The target is a MarR-family DNA-binding transcriptional regulator from Actinomycetota, possibly one domain of it: MEETQEDRGTRWLDDQEQENWHAFAYLLSQLPAALEAQMQRDAGFGHFEYLVLSALSGAPGGTLRMSEVAHYTGSTLSRLSNLVSRLEKRGWVTRRPDPDDGRYTLASLTGDGRRATAAAAPAHVAEVRRLVLDPLTRAQQRQLGAAAQRILTALQAPCPPAVTHRAAPPCPPPSAERGADPA

The starting design is a 68-residue helical minibinder: MEELRRRMKRRARRSARNRRQEEIADKLVDEWLEENAEATEEELLGMAMFFYMLIEPAIKRYERRHRR

Modelled complex:
Amino acid sequence: MEETQEDRGTRWLDDQEQENWHAFAYLLSQLPAALEAQMQRDAGFGHFEYLVLSALSGAPGGTLRMSEVAHYTGSTLSRLSNLVSRLEKRGWVTRRPDPDDGRYTLASLTGDGRRATAAAAPAHVAEVRRLVLDPLTRAQQRQLGAAAQRILTALQAPCPPAVTHRAAPPCPPPSAERGADPA
Amino acid sequence: MEELRRRMKRRARRSARNRRQEEIADKLVDEWLEENAEATEEELLGMAMFFYMLIEPAIKRYERRHRR
């Protein structure tokens, strides 16, 4: 109908776009809850804890500035600091001023933290495979990955290197060079 | 373990823009595997996502520290 297509300054979603967005939005609410439940059940700590430990384990020397961890895990510095305090009490993370620039705080993974991270990984990967990968064809998995990378670029969020070379612009640099971290 | 090391180096090199950065990526893979020497291959495969996400900034940081 011409009235339903009338432009009022907002480009509304068509029926298919609305169906797709609703499914994706519902997935965004449901999948994190499922992964949190899996982490608590299998590892005894939550999914955000696992993301932070994993980020540190991926870094040279198990060490990142707190602002870098916040960037790569999609968290605020204050939320991250509260979590890292708990990880310090478990003996899995330590913090110290950055010796190259004391305005920044470094978080480092301990040997116990590295072992806890490694031990949690197989069960977590198994759940990701069960919930996300196994329901999809290989073509759908590739399309999901490509779509996610394009959306992350629009968000200016960190992204992993593509399996295929060079279709998209580079990921934005992390904001690790910004001012003092919360300690 | 040797096959995992080769596979990780191939993927890490995708973040390198020239031969010097490829050599740095290889070194960072080797160092990461040494830091996680107690982990099984299955555990390493599960942990690797953030290693690959962080490899490009790690290469650039390495270059700054060793620029001369």

The target's site includes a helix ending in Ser54, Ala55, Ser57 and Gly58, the loop from Ala59 to Gly62, and nearby Glu68 and Tyr72. A further helical stretch presents positively charged Arg114 and Arg115, then nonpolar Ala118, Ala121, Pro122 and Val125. Nothing here is measured in a lab: structures and outcomes alike are computed predictions. Each design is built on, and compared with, the best so far, called the current lead.

G46A+L54V changes binder Gly46, which grazes target Tyr50, Ala121 and Val125, and binder Leu54, which rests on target Gly58, Ala59 and Tyr72. Is predicted binding better afterward, or not?

It is worse, and the starting design stays. Binder Ala46 meets target Ala121, while binder Val54 loses target Gly58. These small changes do not clearly explain the decline.

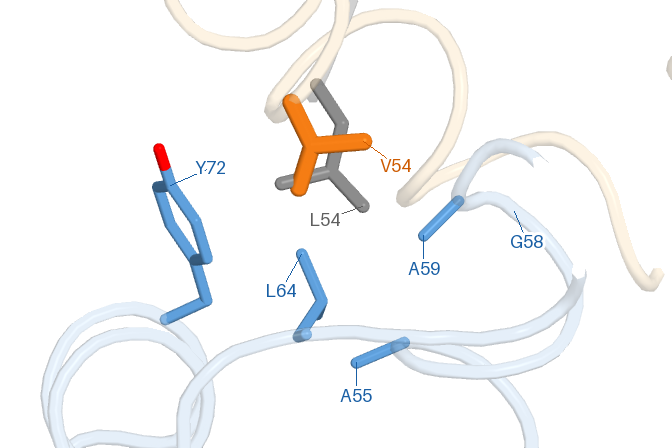
L54V beside target Gly58, Ala59 and Tyr72, with the old side chain gray, the new one orange and target residues blue. These views use one predicted model apiece and draw its polar contacts as dashes; the description keeps to bonds found in a majority of the models.

Binder Ala39, in a loop, brushes target Ala118, and binder Glu43 lies against target Ala118 and Pro122. Would you call A39F+E43T a gain, a loss or neutral for predicted binding?

A large loss, so it is dropped. Binder Phe39 reaches target Arg114, Arg115 and Ala118, but Thr43 keeps only target Ala118. The binder shifts, its Glu42 leaves target Pro122, and its Arg14 loses a hydrogen bond to target Val163. In this setting, those losses may outweigh the new packing.

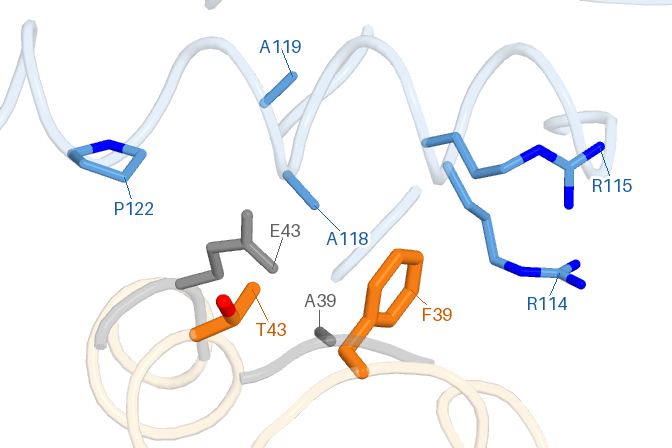
A39F+E43T near target Arg114, Arg115, Ala118 and Pro122.

Binder Arg14 hydrogen-bonds to the backbone of target Val163 and touches His165, while binder Phe50 covers target Leu51, Ser54 and Ala55. Does R14E+F50I bring stronger predicted binding than the current lead's?

No, predicted binding weakens sharply, and the binder cannot be placed reliably. Either the charge reversal or the trade of a flat ring for a branched side chain could be responsible. Neither is kept.

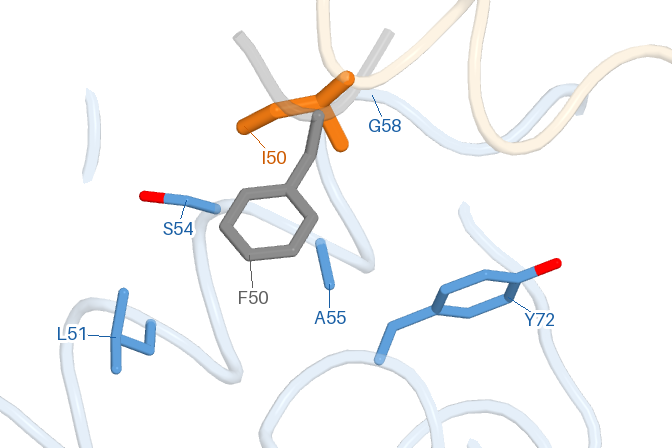
F50I near target Leu51, Ser54 and Ala55.

Binder Phe51 skims target Gly58, and binder Met53 leans on target Tyr72 and Pro158. Were the binder to carry F51T+M53G, how would it fare?

Likely far worse than the current lead, which stands. No dependable bound arrangement emerges. Removing two large hydrophobic side chains may undermine both the interface and the binder's third helix.

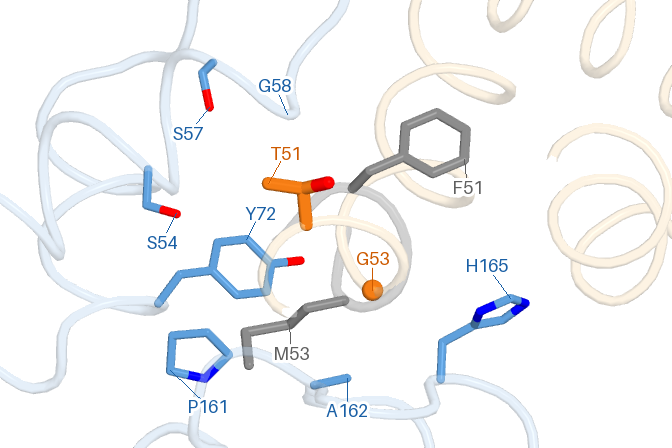
F51T+M53G near target Ser57, Gly58 and Tyr72.

F50G+L54V removes the binder's ring from target Leu51, Ser54 and Ala55, and shortens its leucine beside target Gly58, Ala59 and Tyr72. Put plainly, does that help or harm predicted binding?

It helps, and this design becomes the current lead. Binder Gly50 only grazes target Ser54 and Gly58, and Val54 keeps the leucine's partners. Binder Met53 gains target Ala55 and binder Pro57 gains target Tyr72, although the hydrogen bond to target Val163 and a contact with Pro161 disappear. Less bulk may let the third helix settle more snugly.

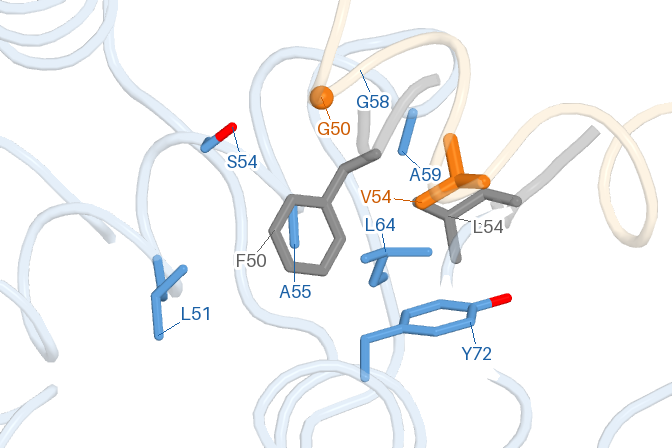
F50G+L54V near target Ser54, Ala55, Gly58 and Tyr72.

Binder Glu38 now lightly touches target Arg115, and binder Glu42 sits against target Pro122. Is modelled binding better after E38D+E42Q, or not?

It is worse, so both glutamates stay. Binder Asp38 has no lasting target contact, and binder Gln42 scarcely reaches target Pro122. The shorter aspartate and the loss of a negative charge may both reduce attraction to this arginine-bearing stretch.

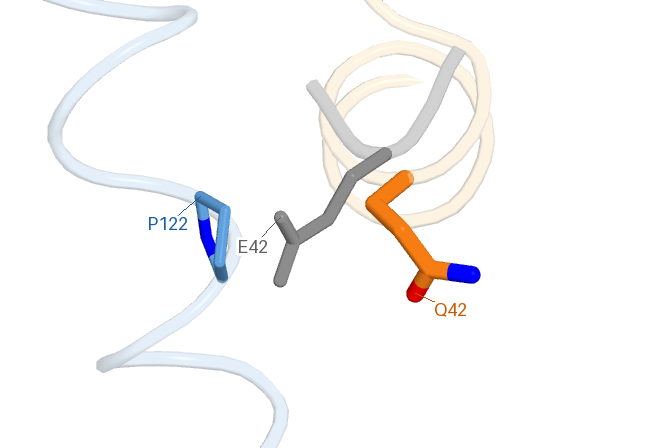
E42Q beside target Pro122.

Binder Leu28 just reaches target Pro60, while binder Glu56 has no consistent partner on the target. Is L28R+E56W a gain, a loss or neutral for computed binding?

Neutral, and the current lead stands. Binder Arg28 hydrogen-bonds to the backbone of target Gly58 and Ala59 and rests on Pro60, while binder Trp56 stays unengaged. The cost of immobilizing arginine and stripping away its water may cancel the new bonds.

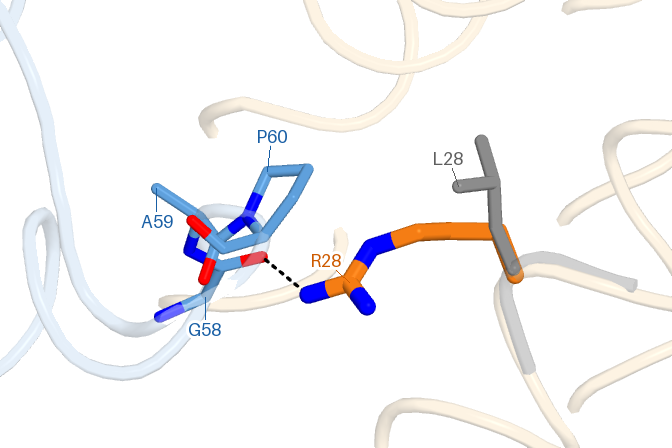
L28R near target Gly58, Ala59 and Pro60.

Binder Ser15 makes no lasting target contact, and binder Phe51 still skims target Gly58. Does S15A+F51Y strengthen predicted binding?

No, it weakens greatly, and the pair is discarded. Binder Ala15 remains unengaged, and Tyr51 presses on target Gly58. Binder Met49 gains target Val125, while binder Val54 trades target Ala59 for Ala55. Tyrosine's hydroxyl may be poorly accommodated, but the contacts do not explain so large a drop.

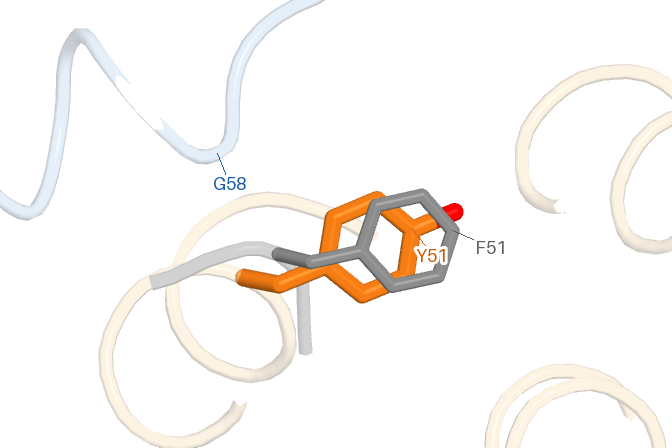
F51Y beside target Gly58.

Binder Ala39 now lacks a steady partner, and binder Gly46 only brushes target Tyr50, Ala121 and Val125. How would a binder carrying A39F+G46A fare against the current lead?

Likely better, and both substitutions are carried forward. The binder shifts, laying Phe39 on target Arg114, Arg115 and Ala118, and its Ala46 on target Ala121, Pro122 and Val125. An aromatic ring can lie along arginine side chains, and a methyl group plausibly suits the shallow nonpolar patch. Each substitution appeared earlier in a losing design, so its value apparently depends on its neighbors.

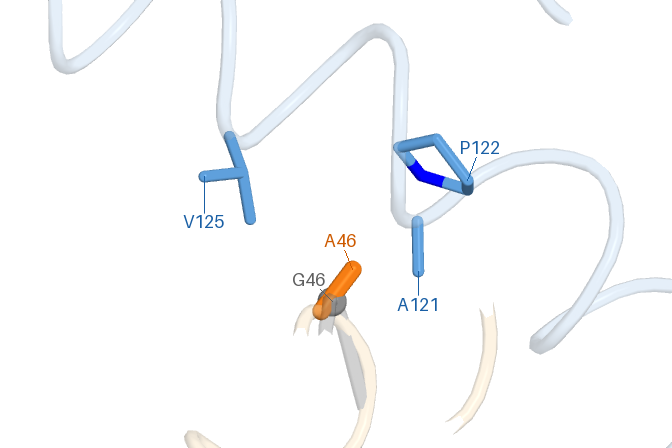
G46A near target Ala121, Pro122 and Val125.

Binder Glu35 hydrogen-bonds to the backbone of target Gly61, and binder Ala46 nestles among target Ala121, Pro122 and Val125. Does E35R+A46V help or harm expected binding?

It harms it badly and is rejected. Binder Arg35 touches target Gly61 and makes a backbone hydrogen bond to target Arg114, but brings two positive charges together. The binder shifts, its Val46 misses target Pro122, and its Glu43 leaves target Ala118. Repulsion or crowding may outweigh a new salt bridge between binder Glu38 and target Arg114.

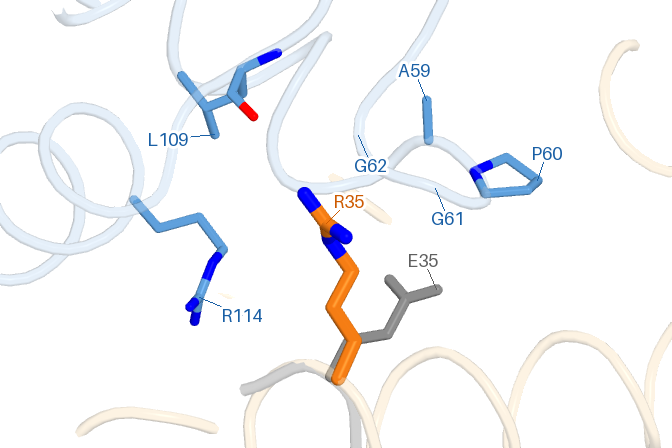
E35R near target Gly61 and Arg114.

In the current lead, binder Glu38 forms a salt bridge with target Arg115, and binder Phe51 grazes target Gly58. Is predicted binding better after E38D+F51W, or not?

It is far worse, and neither substitution stays. Binder Asp38 loses the bridge, and Trp51 bears on target Gly58. The binder moves, pulling its Phe39 off target Ala118 and its Ala46 off target Ala121 and Pro122. Aspartate seems too short, and the larger ring may pry the helix away.

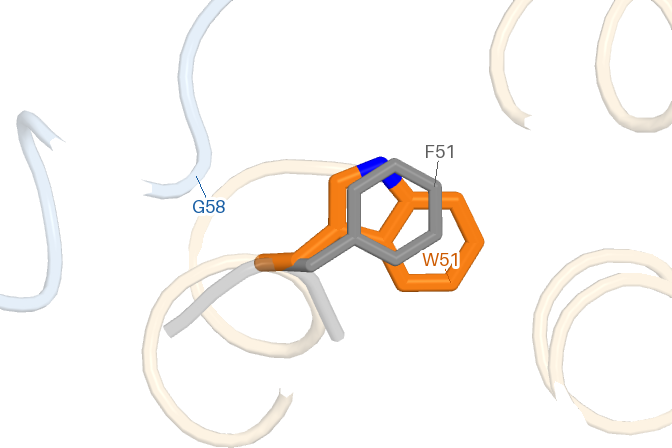
F51W beside target Gly58.

Binder Glu43 contacts target Ala118, and binder Pro57 rests on target Tyr72. Would you class E43T+P57G as a predicted gain, loss or neutral change?

A gain, giving a new current lead. Binder Thr43 keeps target Ala118, while binder Gly57 hardly touches target Tyr72, so added contact is not the explanation. Removing a proline from within the third helix may relieve strain, though threonine could also contribute.

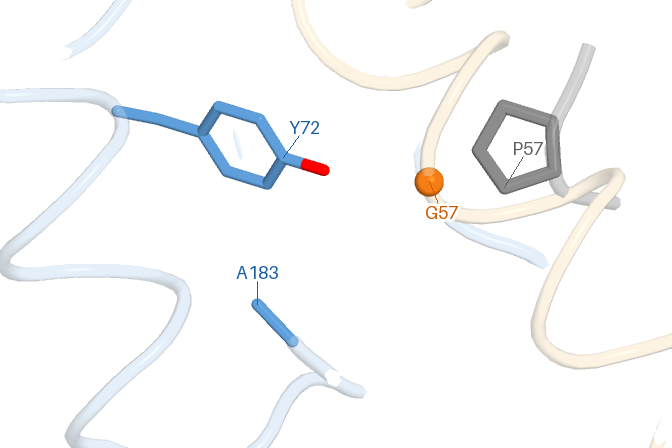
P57G near target Tyr72 and Ala183.

Binder Leu28 brushes target Pro60, and binder Arg64 has no stable hold on the target. Does L28I+R64A bring stronger modelled binding?

No, it roughly matches the current lead, which is retained. Binder Ile28 brushes the same proline and binder Ala64 stays unengaged, suggesting that both positions are peripheral.

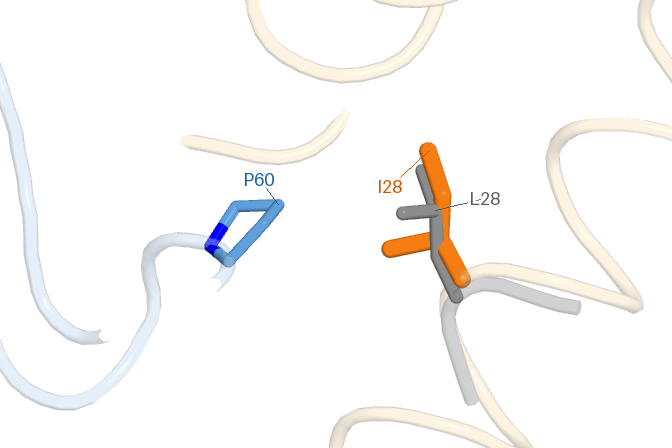
L28I beside target Pro60.

Neither binder Leu45, in the third helix, nor binder Arg67, in the tail, keeps contact with the target. Were the binder to carry L45A+R67P, how would it fare?

Likely better, and this becomes the current lead. Neither new residue engages the target steadily, so contacts leave the gain unexplained. An indirect effect on the binder's own shape is possible.

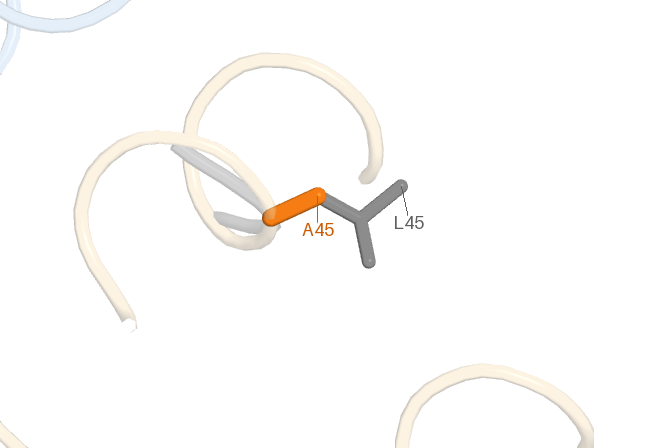
L45A, with no target residue close enough to be drawn.

Binder Trp32 hydrogen-bonds to the backbone of target Ser57 and covers Gly58, while binder Gly50 skims target Ser54 and Gly58. Does W32L+G50Q help or harm predicted binding?

It harms it severely, leaving no reliable placement, and is dropped. Leucine's side chain cannot supply tryptophan's hydrogen bond, and glutamine may put an unsatisfied polar group against the target helix. Their effects cannot be separated.

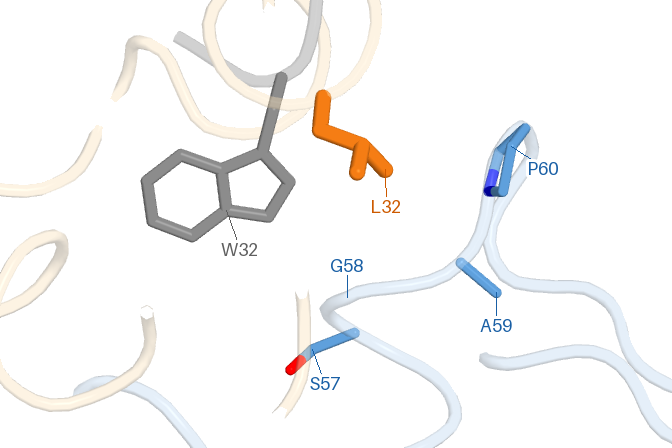
W32L near target Ser57 and Gly58.

E38D+A46D changes binder Glu38, paired with target Arg115, and binder Ala46, seated on target Ala121, Pro122 and Val125. Is it a gain, a loss or neutral for computed binding?

A large loss, so the current lead stays. The salt bridge vanishes again. Binder Asp46 keeps alanine's partners, but probably pays for burying a charge among nonpolar groups.

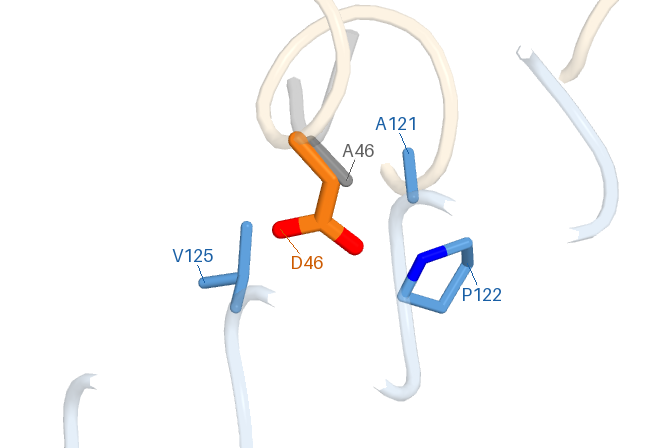
A46D near target Ala121, Pro122 and Val125.

The best design overall carries A39F+E43T+L45A+G46A+F50G+L54V+P57G+R67P and is predicted to bind far better than the start, with a confidently modelled interface: MEELRRRMKRRARRSARNRRQEEIADKLVDEWLEENAEFTEETLAAMAMGFYMVIEGAIKRYERRHPR

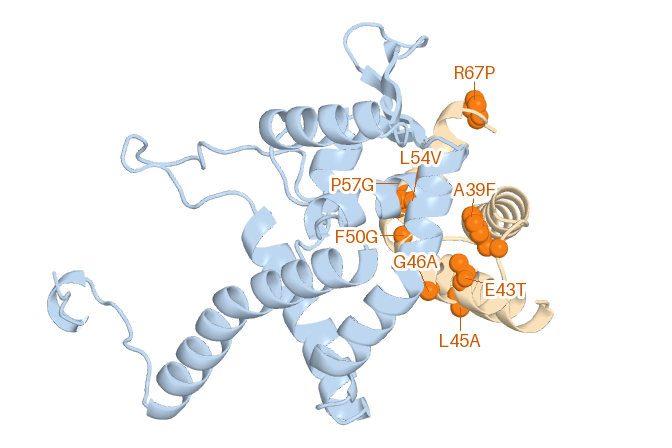
The final complex, with the target pale blue, the binder pale orange and side chains that differ from the start as orange spheres.

The predictions favor a binder helix with a compact, largely nonpolar face. Binder Ala46 and Met49 cover the patch around target Val125, while binder Thr43 and Met47 meet target Ala118. Binder Met53 and Val54 lie on target Ala55 and Tyr72, and binder Ala58 on target Pro60. Glycines at binder positions 50 and 57 accompany this fit, as does aromatic Phe39 against target Arg114 and Arg115.

Around that face, the predictions favor polar side chains with suitable reach. Binder Trp32, Glu35 and Asn36 hydrogen-bond to target Ser57, Gly61 and Arg114, respectively. Binder Glu38, Arg61 and Arg65 form salt bridges with target Arg115, Glu68 and Asp100.

Because substitutions come in pairs, individual blame is uncertain. Still, the predictions favor keeping binder Trp32, Phe51 and Met53, and avoiding a positive charge at binder position 35, the shorter aspartate at 38, a branched or charged residue at 46, and isoleucine or glutamine at 50.